Substitutions in an antibody Fv against a Hyphomicrobiales helix-turn-helix protein

The target is a helix-turn-helix protein from Hyphomicrobiales, possibly a single domain of it: MRFPDAVAEIRRSLGLTQEQFAEITGTTKRQVAEIETGKANPTVETLQRIAGLFGFSLGFVPRKSSEMQAPKM

The starting Fv, numbered sequentially along each chain: VH: QVQLVESGGGLVKPGGSLRLSCVSSGFTFSENIMSWVRQAPGGGLEWVANILLNGGNAYYVDSVKGRFTSSRDNTKNSLFLQLNSLRAEDTGIYYCTRMNVLFDNWGQGTLVTVSS VL: DVVLTQSPLSLPVILGQPASISCRSSQSLLDSDGYTYLNWFQQRPGQSPRRLIYKVSNRDSGVPERFSGSGSGTDFTLEISRVEAEDVGIYYCMQALKFPITFGQGTKVEIK

Predicted starting complex, target first:
């Protein structure tokens, strides 16, 4: 699951408005909306705050070998 | 079937402390953001605090910040509110309720009276 | 903070007649999810508050059909189509869009 979809699912499953979610997570309504649509590139600190507040951990998940490709910068 | 039972209220002098409890049943406590709401003698209702799922984070109305601390024990379906440095304006009936479902059920409340 | 202003604050009613309570918000209560976070509570004498209506117009289970909510944006109304003796009490609106969560001042409904 992509993090924008995960964030939106967490917020909606708890019955929180974007305004309330922003207050709890230390962000703004605009930032929450942009995170949930995939428009934003939130900081690691922001994602860690969201994850920790709702009982999740931010981490890395290994890719299957068939999905690995050399990254381009 | 949702039940919420508040306790721990009482009469205390200004500057004193009380610890309120709320024991719940009939829902999955650990999946709900809980709130404290109080009612002044004149009837006014005021949201006081939310306590998040992980128990270490809470949000407070400005008038109680630094004086009140909320916590929870998910293994006992229990919510707590530590009231410190109490003032006369903190007098009221304190309720616990579920924030994420828009305060759908309320307990009977517990009375806190701050009087010299 | 979002301020909710109820009117009237005191509402004497006649049994069997309609009654209406207004709630005005200092800010729109419409969220980008399409829902409006205005709710109504009833408190009968000596009892805890009871939710009647959530998100403007959704009646809770067990709430009589004579209660209805309406409105949008900043202006909301709770209506009782035919007042019964059990409807005596104080009615509050509440917004749950923004923190701090705030309530109206209450409307005391009494039988004339």
């Amino acid at each position: 699951m992509r993090f924008p979809d995960a964030v939106a699912e967490i917020r909606r499953s708890l019955g929180l408005t974007q305004e309330q979610f922003a207050e709890i997570t230390g962000t703004t309504k605009r930032q929450v909306a942009e995170i949930e649509t995939g428009k934003a590139n939130p900081t690691v600190e922001t994602l860690q705050r969201i994850a920790g507040l709702f009982g999740f951990s931010l981490g890395f998940v290994p890719r299957k070998s068939s999905e690995m490709q050399a990254p381009k910068m | 079937q949702v039940q919420l039972v508040e306790s721990g209220g009482g009469l205390v002098k200004p500057g004193g402390s009380l610890r309120l409890s709320c024991v719940s049943s009939g829902f999955t406590f650990s999946e709900n953001i809980m709130s404290w709401v109080r009612q002044a003698p004149g009837g006014g209702l005021e949201w006081v605090a939310n306590i998040l799922l992980n128990g270490g984070n809470a949000y407070y109305v400005d008038s109680v910040k630094g004086r009140f601390t909320s916590s929870r024990d998910n293994t006992k379906n229990s919510l707590f509110l530590q009231l410190n440095s109490l003032r006369a304006e903190d007098t009221g009936i304190y309720y616990c309720t579920r924030m994420n479902v828009l305060f759908d059920n309320w307990g009977q409340g517990t009375l806190v009276t701050v009087s010299s | 903070d979002v301020v909710l202003t109820q009117s009237p604050l005191s509402l004497p009613v006649i049994l069997g007649q309609p009654a209406s309570i207004s709630c005005r918000s200092s800010q729109s209560l419409l969220d980008s999810d399409g829902y409006t976070y205005l709710n109504w509570f009833q408190q009968r004498p000596g009892q805890s508050p009871r939710r009647l209506i959530y998100k403007v117009s959704n009646r809770d289970s067990g709430v009589p059909e004579r209660f209805s909510g309406s409105g949008s944006g900043t202006d909301f109304t709770l209506e009782i189509s035919r007042v019964e003796a059990e409807d005596v009490g104080i009615y509050y609106c509440m917004q749950a869009l923004k923190f701090p969560i705030t309530f109206g001042q209450g409307t005391k409904v009494e039988i004339k």

All structures and binding outcomes here are computational predictions, and none comes from an assay.

Trial 1. With arginine in place of heavy Asn57, in CDR-H2, the Fv is predicted to grip the target about the same. Neither version settles into a reliable pose, so there are no contacts to compare. The starting design remains the template, the best design so far, on which each trial is built.

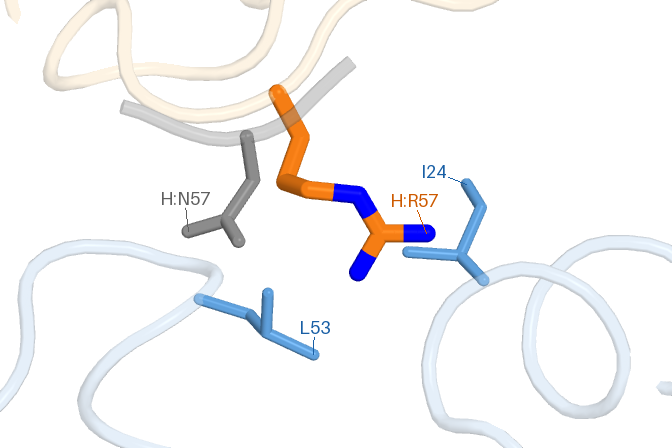
Arginine in place of heavy Asn57 near target Ile24 and Leu53, with the old side chain gray, the new one orange and target residues blue. Dashes in these pictures mark polar contacts in a single prediction; a bond that most other predictions lack is treated as absent in the text.

Trial 2. Once asparagine is put in place of light Ala96, in CDR-L3, the predicted interaction is strengthened. The Fv now takes a defined pose, with a backbone hydrogen bond between Asn96 and target Gln20. Since that bond involves main chain, the new side chain may help by shaping the loop. This variant becomes the template.

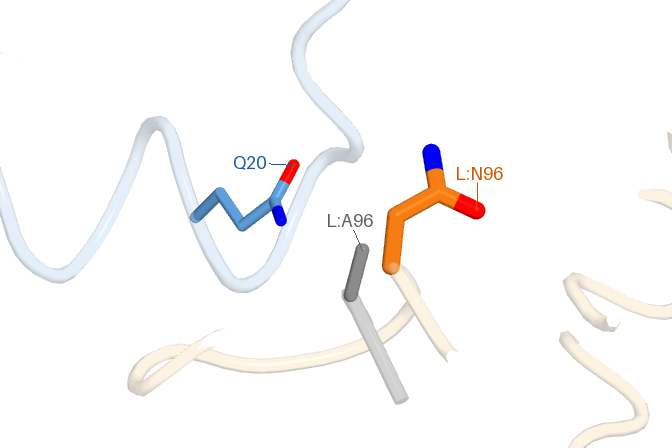
Asparagine in place of light Ala96, with target Gln20.

Trial 3. Tyrosine in place of heavy Asn100 and leucine in place of heavy Val101, both in CDR-H3, render the Fv far less potent at binding in the prediction. Asn100 hydrogen-bonds to the backbone of target Ser13 and lies against Leu14, at the end of a helix, while Val101 makes no consistent contact. The two larger side chains leave no dependable pose, and neither is kept.

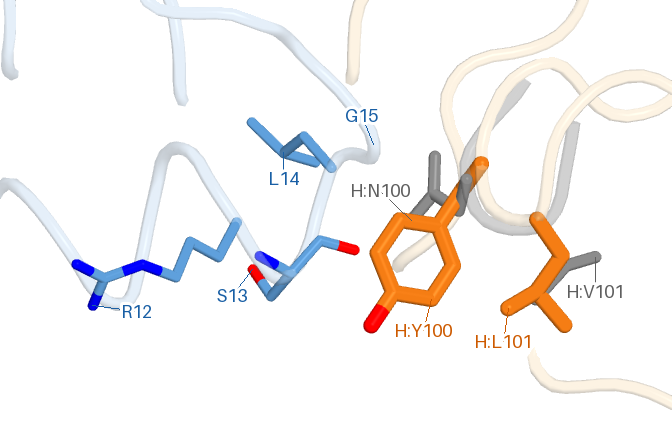
Tyrosine at heavy 100 and leucine at heavy 101, overlaid on the template's pose beside target Arg12 to Gly15.

Trial 4. The variant with only tyrosine in place of heavy Asn100 loses much of its predicted affinity. The pose again becomes uncertain, so tyrosine is enough to upset this template. Its ring probably cannot reproduce the short amide's bond to target Ser13 in these surroundings. Asn100 stays.

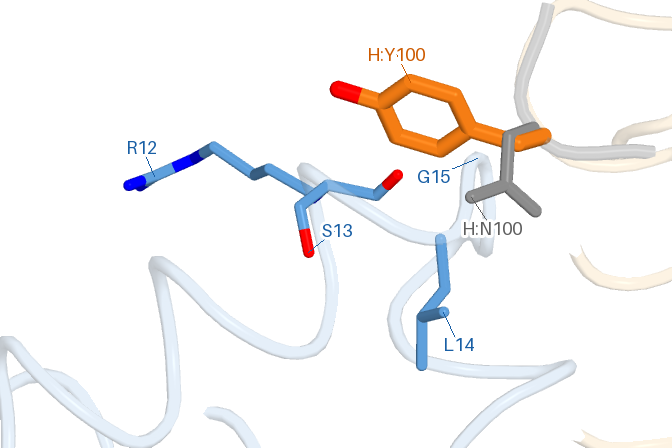
Tyrosine in place of heavy Asn100, overlaid on the template's pose beside target Arg12 to Gly15.

Trial 5. With tyrosine in place of heavy Asn100 and asparagine in place of light Tyr37, the Fv is predicted to grip better. Tyr100 rests on target Ser13 and Leu14 without the old hydrogen bond, and Asn37 only grazes target Thr17, where Tyr37 packed. The rest of CDR-L1 changes partners: light Asp31 loses its salt bridge to target Lys29, Asp33 gains one to Arg11, and Ser32 packs and hydrogen-bonds with Gln18. Since Tyr100 alone is harmful, shrinking light 37 apparently lets the interface accommodate it, though Asn37 is untested alone. Both enter the template.

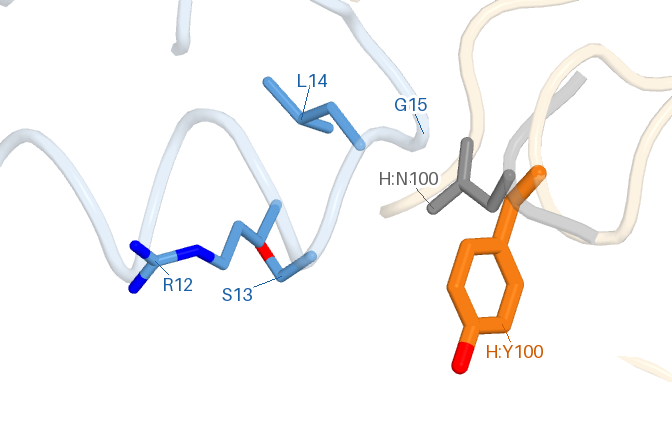
Tyrosine in place of heavy Asn100, beside target Arg12 to Gly15.

Trial 6. Once lysine is put in place of light Leu97, in CDR-L3, the modelled interaction is severely undermined. Leu97 lies against target Thr17 and Glu19 and shares a backbone hydrogen bond with Thr17. Lysine might seem a natural partner for the glutamate, yet it gives no reliable pose, suggesting that branched, nonpolar packing matters more here than charge. Leu97 stays.

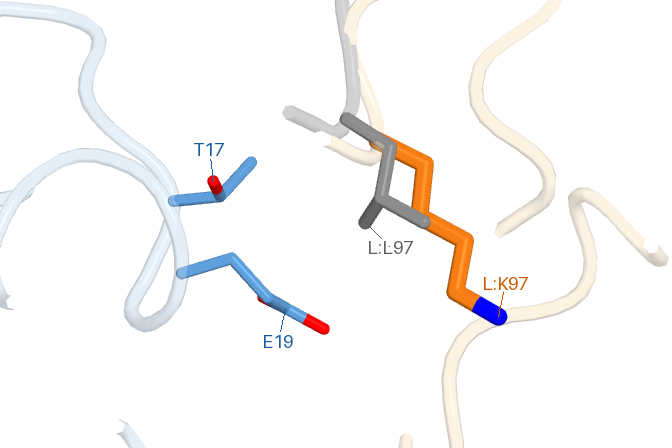
Lysine in place of light Leu97, overlaid on the template's pose with target Thr17 and Glu19.

Trial 7. Histidine in place of light Phe99, also in CDR-L3, renders the Fv much less potent as a predicted binder. The phenyl ring covers Gln20, Glu23 and Ile24 along one face of a target helix. With histidine no clear pose emerges, perhaps because its smaller, polar ring covers that surface poorly. The template is unchanged.

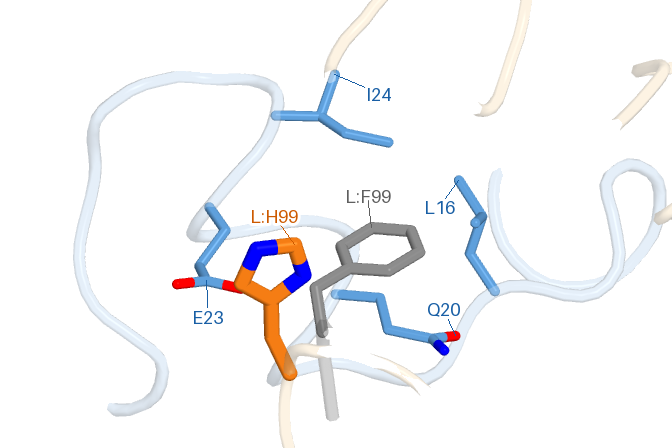
Histidine in place of light Phe99, overlaid on the template's pose with target Gln20, Glu23 and Ile24.

Trial 8. The variant with tyrosine in place of light Phe99 suffers a large loss of computed affinity. It too lacks a convincing pose, although it adds only a hydroxyl to the ring that meets target Gln20, Glu23 and Ile24. Aromaticity is evidently not enough, and the site may have neither room nor a partner for a polar group. Phe99 stays.

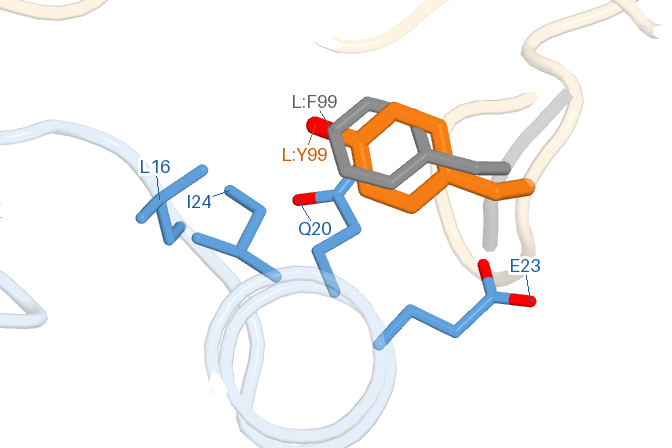
Tyrosine in place of light Phe99, overlaid on the template's pose with target Gln20, Glu23 and Ile24.

Trial 9. With threonine in place of light Ser32, in CDR-L1, the Fv is predicted to grip far worse. Ser32 sits against target Gln18 and hydrogen-bonds to it. Threonine keeps the hydroxyl but yields no trustworthy pose, so its extra methyl may crowd the contact or alter the loop. Serine is retained.

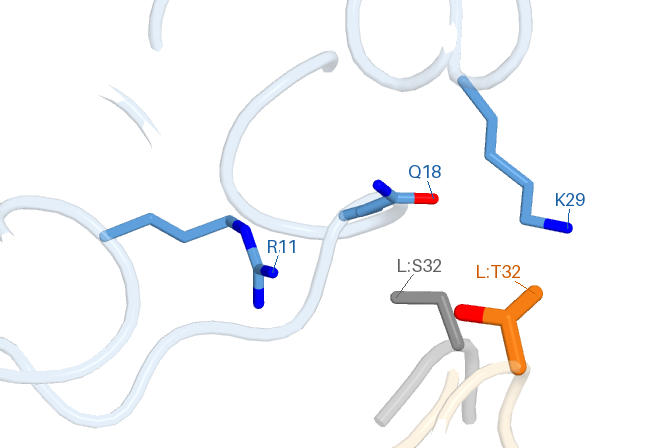
Threonine in place of light Ser32, overlaid on the template's pose with target Arg11, Gln18 and Lys29.

Trial 10. Once glutamate is put in place of heavy Tyr59 and aspartate in place of light Phe99, the predicted interaction is badly undermined. Both rings pack against target Glu23, and Tyr59, in CDR-H2, also hydrogen-bonds to it. The variant has no defined pose. Two carboxylates beside that glutamate would likely be repelled, although their separate effects are unknown. Neither is carried forward.

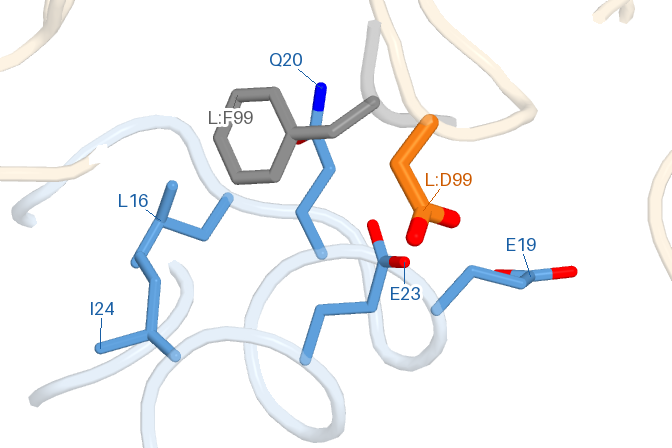
Aspartate in place of light Phe99, overlaid on the template's pose with target Glu19, Gln20, Glu23 and Ile24.

Trial 11. Serine in place of light Phe99 renders the Fv far weaker in computed binding. No reliable pose remains, and serine is too short to replace the ring's packing on target Gln20, Glu23 and Ile24. A small, neutral residue does no better than the polar rings, which suggests that the nonpolar surface itself is needed. The template keeps Phe99.

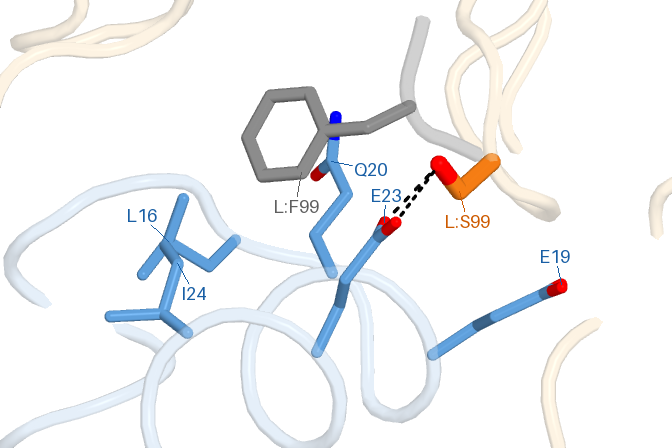
Serine in place of light Phe99, with target Gln20, Glu23 and Ile24.

Trial 12. The variant with glutamine in place of heavy Leu102, in CDR-H3, gains predicted affinity. Neither residue touches the target consistently, but nearby heavy Tyr100 trades its packing on target Ser13 for Gly15, in the turn between helices. The contacts do not fully explain the gain, which may come from a resettling of the loop. Gln102 joins the template.

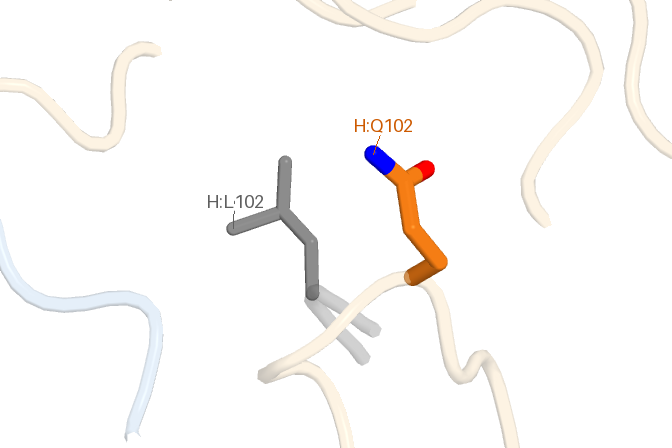
Glutamine in place of heavy Leu102, with the earlier Fv overlaid on the new pose and no target residue near enough to draw.

Trial 13. With arginine in place of heavy Tyr100, serine in place of light Asp31 and proline in place of light Ser32, the Fv is expected to grip far worse. In the template, Tyr100 lies on target Gly15 and Leu16 and hydrogen-bonds to Gln20, Asp31 rests on Thr17, and Ser32 bonds to Gln18. The variant has no credible pose. Losing the ring, losing the Ser32 hydroxyl or stiffening CDR-L1 could each contribute, and all three substitutions are dropped.

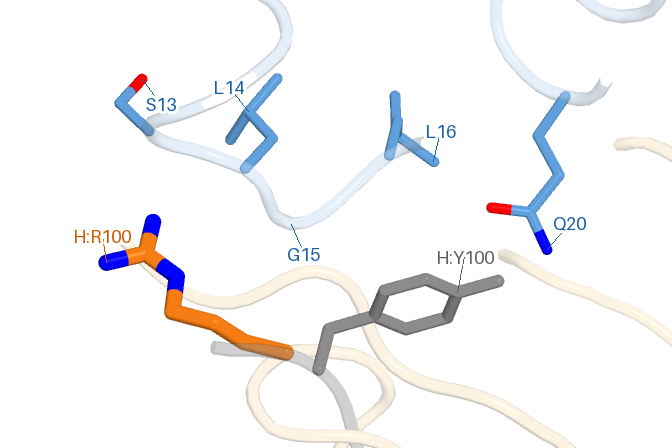
Arginine in place of heavy Tyr100, overlaid on the template's pose with target Gly15, Leu16 and Gln20.

Trial 14. Once methionine is put in place of heavy Ile33, tyrosine in place of light Asn96 and lysine in place of light Leu97, the modelled interaction is greatly undermined. Ile33, in CDR-H1, meets target Leu14 and Leu16, Asn96 bonds to Gln20 through backbone and side chain, and Leu97 holds Thr17 and Glu19. The pose becomes uncertain. Lys97 alone was damaging in trial 6 and may suffice here, so the other two cannot be judged. None is kept.

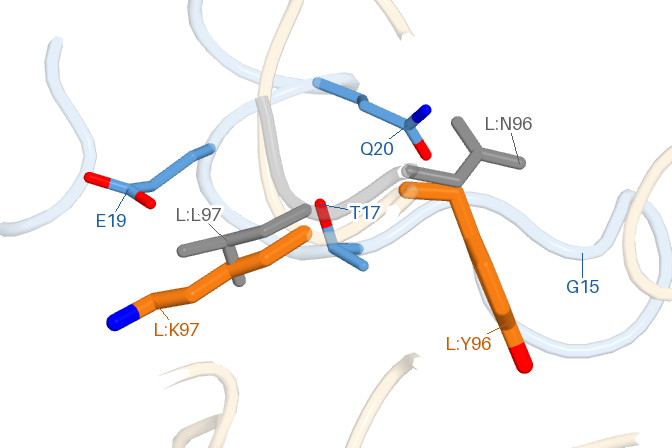
Tyrosine at light 96 and lysine at light 97, with target Gly15, Thr17, Glu19 and Gln20.

Trial 15. Leucine in place of heavy Val101 renders the Fv neither more nor less potent in predicted binding. Valine by now packs against target Leu14, whereas leucine makes no lasting contact. That contact therefore seems to count for little on this template, which stays as it is.

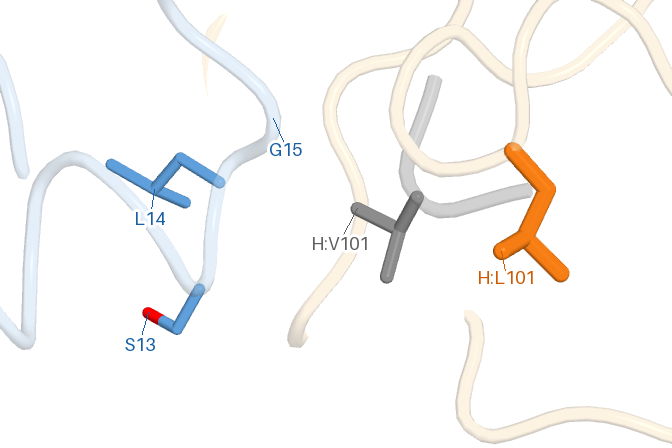
Leucine in place of heavy Val101, with target Ser13, Leu14 and Gly15.

Trial 16. The variant with leucine in place of heavy Val101, tyrosine in place of heavy Phe103 and leucine in place of light Ile101 gains predicted affinity. Heavy Leu101 now spans target Ser13, Leu14 and Gly15, where valine reached only Leu14, and light Leu97 adds a backbone hydrogen bond to target Gln20. Heavy 103 has no consistent contact either way, and light 101 still only brushes Gln20. As heavy Leu101 alone was neutral, one or both companions may help seat the loops. All three are kept.

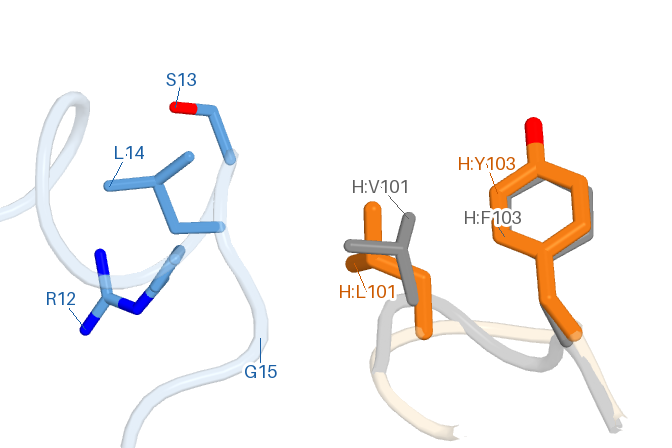
Leucine at heavy 101 and tyrosine at heavy 103, with target Arg12 to Gly15.

The design from trial 16 is the best overall. It carries heavy Tyr100, Leu101, Gln102 and Tyr103, and light Asn37, Asn96 and Leu101. It is predicted to bind far better than the starting Fv, though its interface is modelled with only moderate confidence.

Its sequence is: VH: QVQLVESGGGLVKPGGSLRLSCVSSGFTFSENIMSWVRQAPGGGLEWVANILLNGGNAYYVDSVKGRFTSSRDNTKNSLFLQLNSLRAEDTGIYYCTRMYLQYDNWGQGTLVTVSS VL: DVVLTQSPLSLPVILGQPASISCRSSQSLLDSDGYTNLNWFQQRPGQSPRRLIYKVSNRDSGVPERFSGSGSGTDFTLEISRVEAEDVGIYYCMQNLKFPLTFGQGTKVEIK

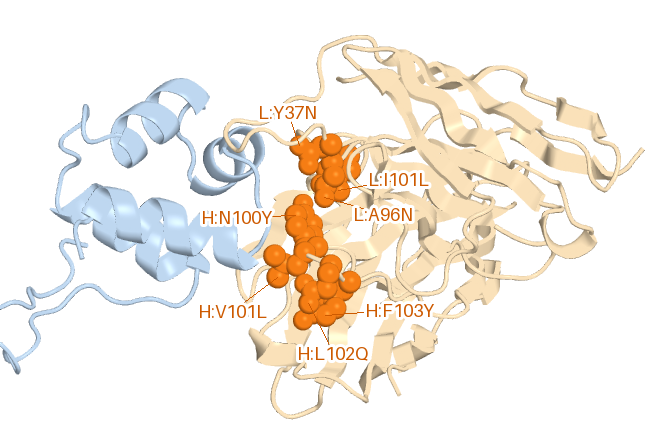
The final complex, with the target pale blue, the Fv pale orange and side chains that differ from the start as orange spheres.

The predictions favor a binder that wraps the target's turn from Gly15 to Thr17 and the helices on either side. On the light chain they favor phenylalanine at 99 over target Gln20, Glu23 and Ile24, a nonpolar leucine at 97 against Thr17 and Glu19, asparagine at 96 bonding to Gln20, and a small serine at 32 bonding to Gln18. Light Asp33 supplies negative charge for target Arg11 and Arg12.

On the heavy chain, Tyr100 and Leu101 cover the turn and the preceding helix end, with the tyrosine also bonding to target Gln20, and Tyr59 bonds to target Glu23. Heavy Ile33, Leu52 and Leu53 add nonpolar packing on target Leu14, Leu16, Ile24 and Phe54, though none is tested singly. Bulk in CDR-H3 depends on its neighbors: Tyr100 is favored only with the smaller light Asn37, and Leu101 only in combination. The predictions disfavor polar replacements for light Phe99, lysine at light 97, even an added methyl at light 32, and paired acids facing target Glu23.